The target is a DUF1330 domain-containing protein from Actinomycetes.

Target sequence: MSTDSGLPPDDRCTVDPRRGQFAQLSALPPDEPVTMLNLLRYREVADYSGAEDLTPVEPITGAEAYRIYTEGAMPHLRAAGAQVISHGQCGPTVIGPADEEWDSILIVRYPNPAAFVDMVKAPEYQSLSRHRTAALADARLIATSV

Starting binder: RRFSIDDLRELLRRYGGDDGNFERIVARLRERAKNGKRLLELPFVRDDDSGDYYYVRVAVEDIDDDTITLRAIRVFRRRR

Every structure here is computed, and every gain, loss or tie in binding is an estimate rather than a measurement.

Does the double swap L42A and V75I weaken predicted binding? No, it strengthens it. On the binder's first strand, alanine keeps leucine's contact with target E44. On the third, valine rested against target P8, while isoleucine only grazes G6 and L7. The binder shifts, and its R32 trades target E44 for salt bridges with E101 and D103, while its K37 gains a hydrogen bond to the target's C90 backbone. That new seating may explain the gain, though neither swap can claim it alone. This candidate becomes the reference.

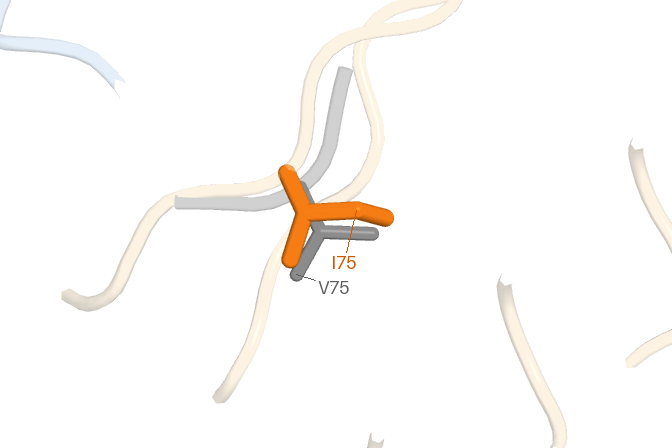
V75I, with the old binder laid onto the new pose and no target residue near enough to draw; close-ups show old side chains in gray, new ones in orange and target residues in blue. Each close-up shows one of several predicted models, with close polar atoms joined by dashes; a bond that most other predictions lack is treated as absent in the text.

True or false: with R28Y, the binder is no longer predicted to bind as well as the reference. True, and by a wide margin. R28, on the second helix, forms a salt bridge with target E44; with tyrosine, the binder has no reliable placement. The positive charge probably matters here.

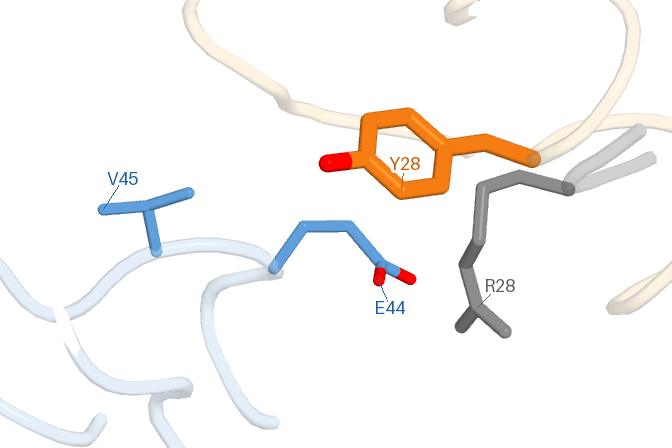
R28Y beside target E44 and V45.

Real talk, is L39A bad news for binding? Yes, predicted binding suffers. This first-strand leucine lies against target D99, E100 and E101. Alanine keeps only the backbone hydrogen bond to E101. Even acidic residues offer carbon surface to lean on, and a methyl group seems too short to reach it.

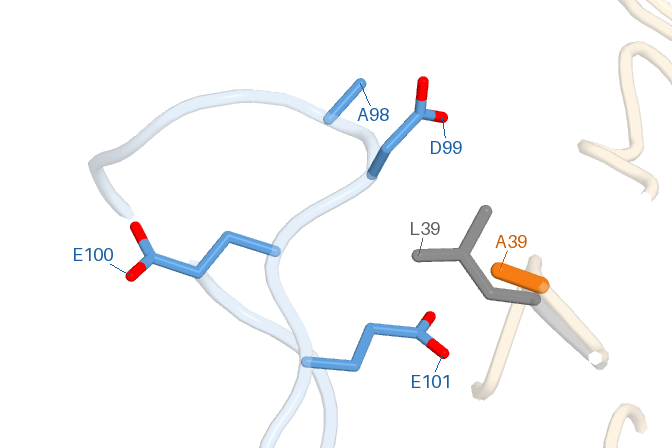
L39A with target A98, D99, E100 and E101.

Do R71E and F76Y together weaken binding? No, it looks unaffected in the prediction. Both sit on the third strand. R71's hydrogen bond to the target's A98 backbone disappears, as does F76's faint touch on target L7, while binder E41 gains a salt bridge with target R41. The lost contacts may be minor, or offset. The reference stays.

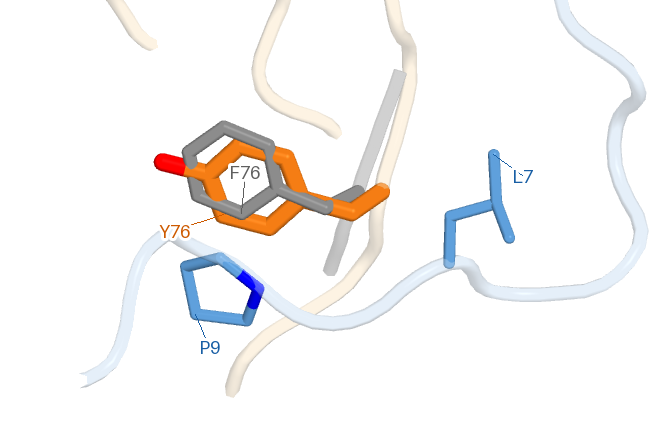
F76Y near target L7 and P9.

True or false: with R32I and L40F, modelled binding falls short of the reference. True, it binds less well. Isoleucine gives up the second helix's salt bridges to target E101 and D103, while phenylalanine, on the first strand, keeps leucine's contact with target E44. The binder moves, and its K37 loses hold of target C90, G91 and E101. The missing charge is a plausible culprit, but the swaps are not separated.

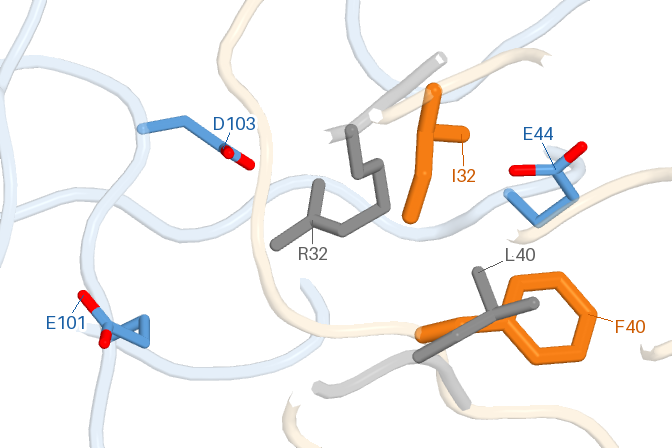
R32I and L40F with target E44, E101 and D103.

Real talk, is F76Y alone bad news? No, the prediction is neutral. The ring goes from brushing target L7 to brushing M1, and binder E41 again pairs with target R41. So far out on the interface's edge, an extra hydroxyl apparently adds little, and the swap is not kept.

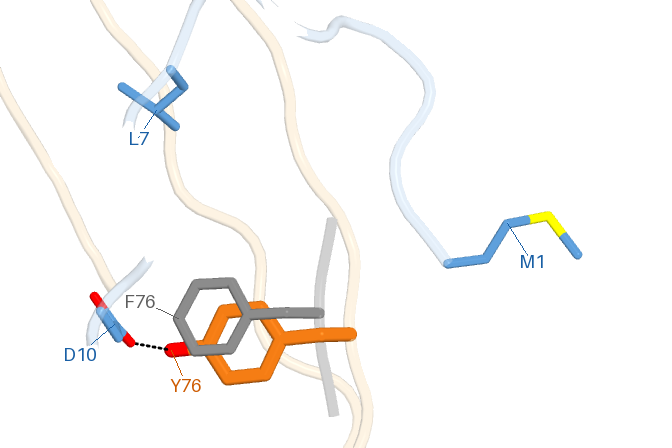
F76Y with target M1, L7 and D10.

Does P43M weaken predicted binding? Yes, sharply. The first-strand proline sits against target V45, and with methionine no convincing complex emerges. Methionine is also nonpolar, so proline's compact shape or its restraint on the backbone may be what counts.

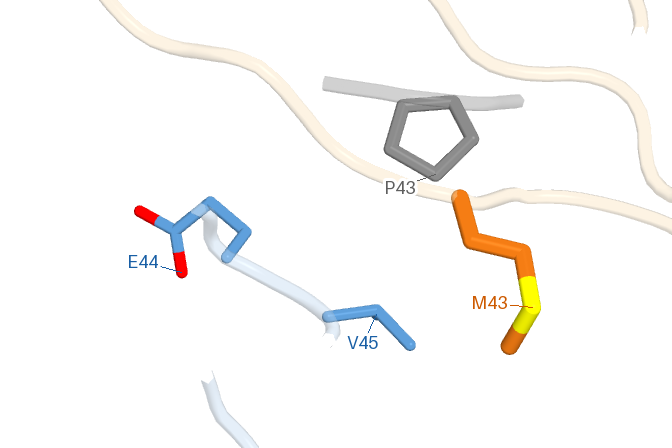
P43M beside target E44 and V45.

True or false: with K37M and P43G, the binder is expected to fall behind the reference. True, far behind. K37, in a loop, hydrogen-bonds to the target's C90 and W102 backbones and forms a salt bridge with D103. Methionine can do neither, and glycine removes the ring that met target V45. The binder's position becomes uncertain, but since replacing P43 alone can do that, K37M's share is unknown.

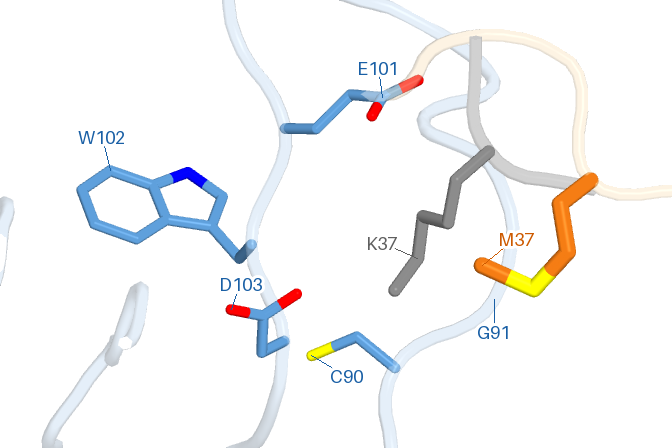
K37M, laid onto the earlier design's pose, with target C90, G91, E101, W102 and D103.

Real talk, is R57K bad news for binding? No, good news: predicted binding rises. On the second strand, arginine had a salt bridge with target D10 and a hydrogen bond to the D99 backbone, but also sat near the positive target R41. Lysine holds no consistent contact in this model. Relief from repulsion is possible, though the contacts don't really explain the gain. R57K joins the reference.

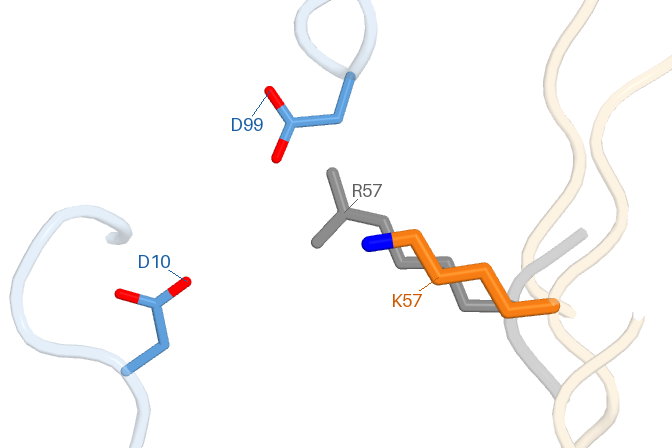
R57K with target D10 and D99.

Does A59I weaken binding? No, it is predicted to strengthen it. The second-strand alanine had no lasting contact with the target, whereas isoleucine reaches L7 and D99, probably filling spare room with nonpolar bulk. Binder L39 and E41 also engage target R41, although binder K57 now sits near that like charge and K37 lets go of target G91 and D103. The reference takes on A59I.

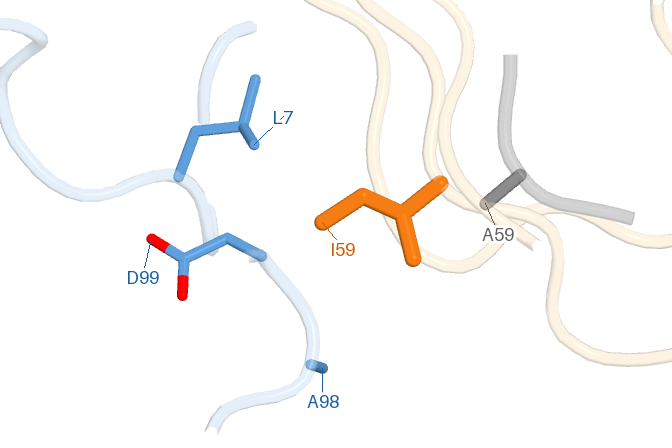
A59I with target L7, A98 and D99.

True or false: with A72V and R78K, predicted binding no longer matches the reference. True, it drops. Both are third-strand swaps. Alanine nestled against target G6 and L7; valine loses that fit, and binder K57 and I59 lose L7 too. Lysine gives up R78's salt bridge with target D47 yet stays near the positive target R43. Either swap could be costly.

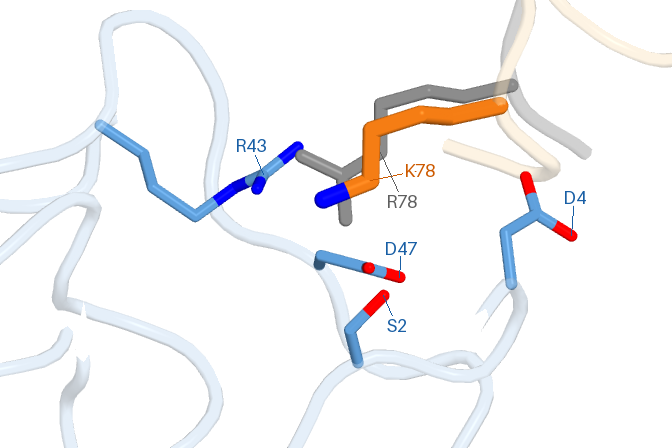
R78K with target S2, D4, R43 and D47.

Real talk, is F76Y bad news on this reference? No, computed binding is about level. Phenylalanine has no regular partner here and tyrosine merely skims target M1, while binder R80 slips off target V45. The reference is unchanged.

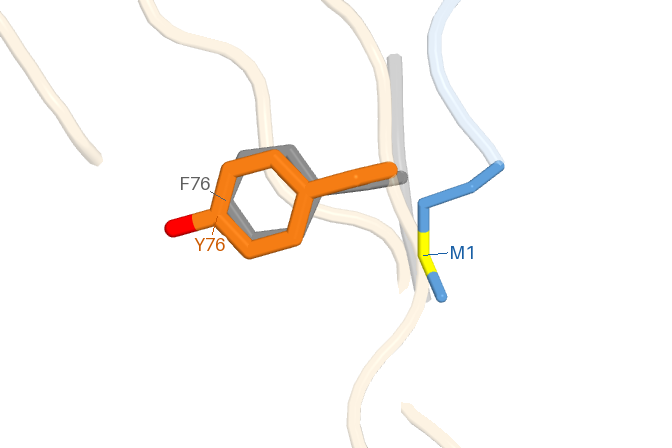
F76Y near target M1.

Does N35F weaken predicted binding? Yes, it does. At the end of the second helix, asparagine and phenylalanine alike only graze target G91 and P92, so the large ring buys no new packing. Binder R80 loses target V45, but that also happened with the neutral F76Y, leaving the drop unexplained by contacts.

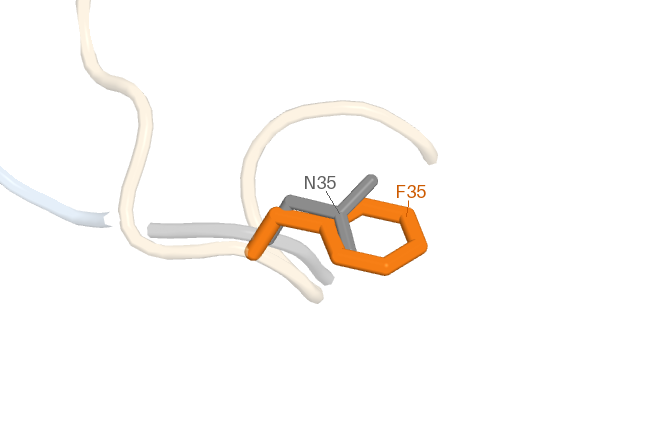
N35F, with no target residue near enough to draw.

True or false: with A72I, the binder is modelled to bind less well than the reference. True. Like valine, isoleucine loses alanine's contacts with target G6 and L7. Again binder K57 and I59 part from L7, and binder R71 from target A98. With the swap isolated, the likely lesson is that branched bulk here crowds out the target's N-terminal loop.

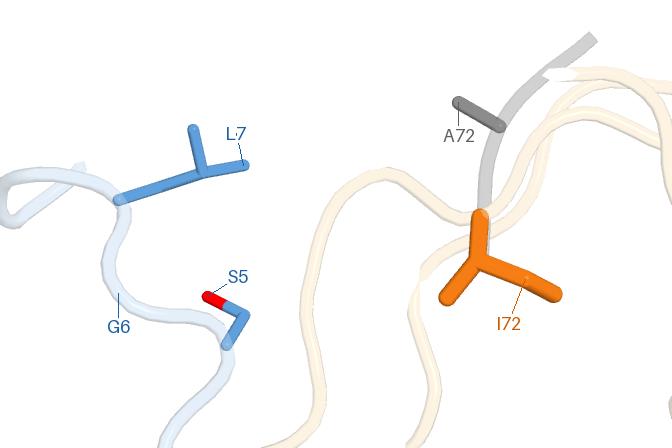
A72I with target S5, G6 and L7.

Real talk, is P43S bad news? Yes, predicted binding suffers badly. Serine trades proline's contact with target V45 for side-chain and backbone hydrogen bonds to E44, while binder R78 and R80 lose target D47. The new bonds apparently cannot replace proline's shape and rigidity, which methionine and glycine also lack.

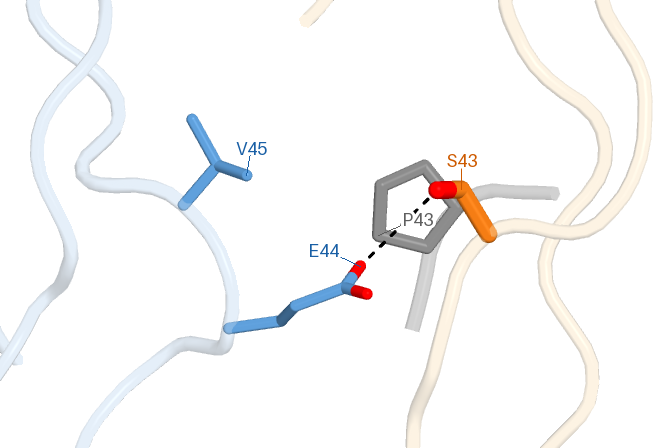
P43S beside target E44 and V45.

Do A42V and I59V together weaken binding? Yes, the prediction says they do. Valine at binder position 42 still meets target E44. At 59, the shorter side chain keeps target D99 but touches A98 instead of L7. Losing L7 fits the earlier benefit of isoleucine, though added bulk at 42 could contribute.

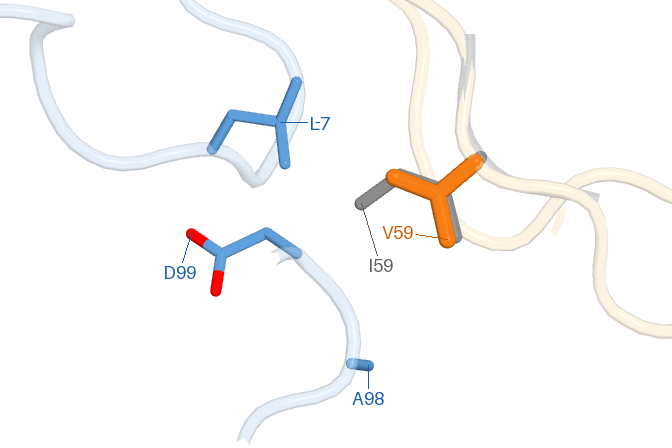
I59V with target L7, A98 and D99.

True or false: with K37D, expected binding falls below the reference. True, far below. Lysine hydrogen-bonds to the target's C90 backbone and lies along E101; with aspartate, the model finds no trustworthy way to seat the binder. A short, negative side chain cannot donate that bond and is probably repelled by target E101 and D103.

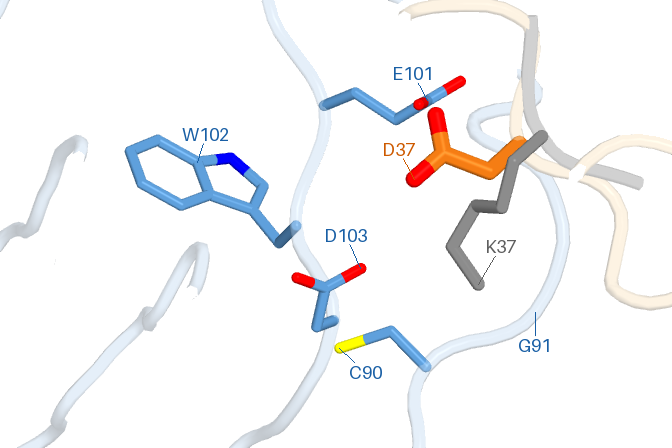
K37D, laid onto the earlier design's pose, with target C90, G91, E101, W102 and D103.

Real talk, are F76Y and R80H bad news for binding? No, the predicted news is neutral. Neither ring at binder position 76 keeps a partner. The C-terminal arginine lay against target V45 and D47, with a backbone hydrogen bond to R43, whereas histidine only brushes V45, D47 and S49. Those tail contacts seem dispensable, and the reference stands.

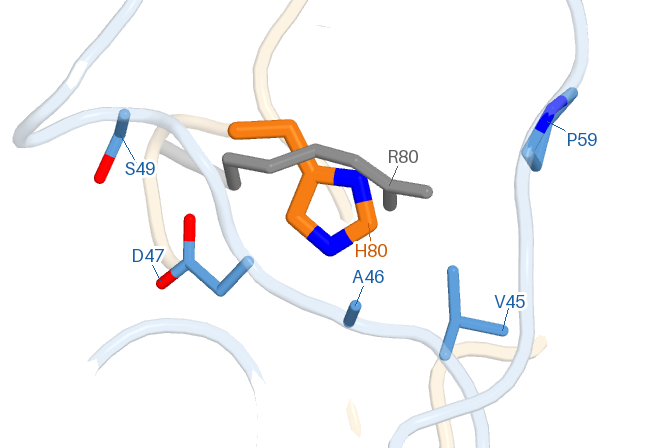
R80H with target V45, A46, D47, S49 and P59.

The best design carries L42A, V75I, R57K and A59I. It is predicted to bind far better than the start, with a confidently modelled interface.

Final binder: RRFSIDDLRELLRRYGGDDGNFERIVARLRERAKNGKRLLEAPFVRDDDSGDYYYVKVIVEDIDDDTITLRAIRIFRRRR

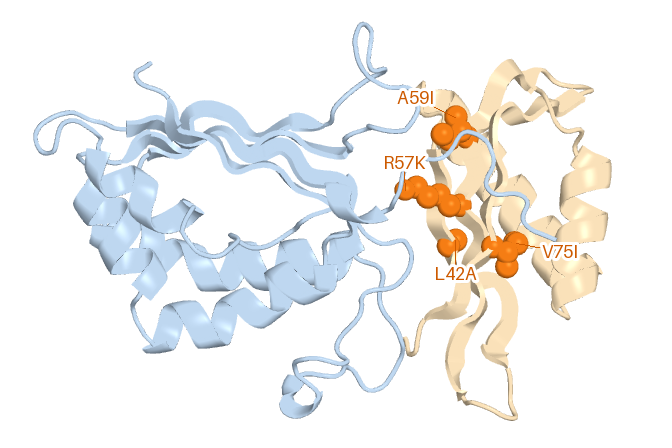
The whole final complex, with the target pale blue, the binder pale orange and side chains that differ from the start as orange spheres.

So what does this target want? The predictions favor positive side chains facing its acidic loops: binder R28 at target E44, binder K37 by target E101 and the C90 backbone, and probably binder R32 at target E101 and D103. At binder position 57, near the target's own positive R41, they prefer lysine to arginine.

They also favor nonpolar side chains of the right size: leucine at binder position 39 against target D99 and E101, proline at 43 against target V45, isoleucine at 59 reaching target L7, and a small alanine at 72 beside target G6 and L7. A42 and I75 are supported as a pair, while positions 76 and 80 tolerate the swaps tried.

The predictions argue against tyrosine at binder position 28, phenylalanine at 35, an acid at 37, trimming L39, replacing P43 or enlarging A72.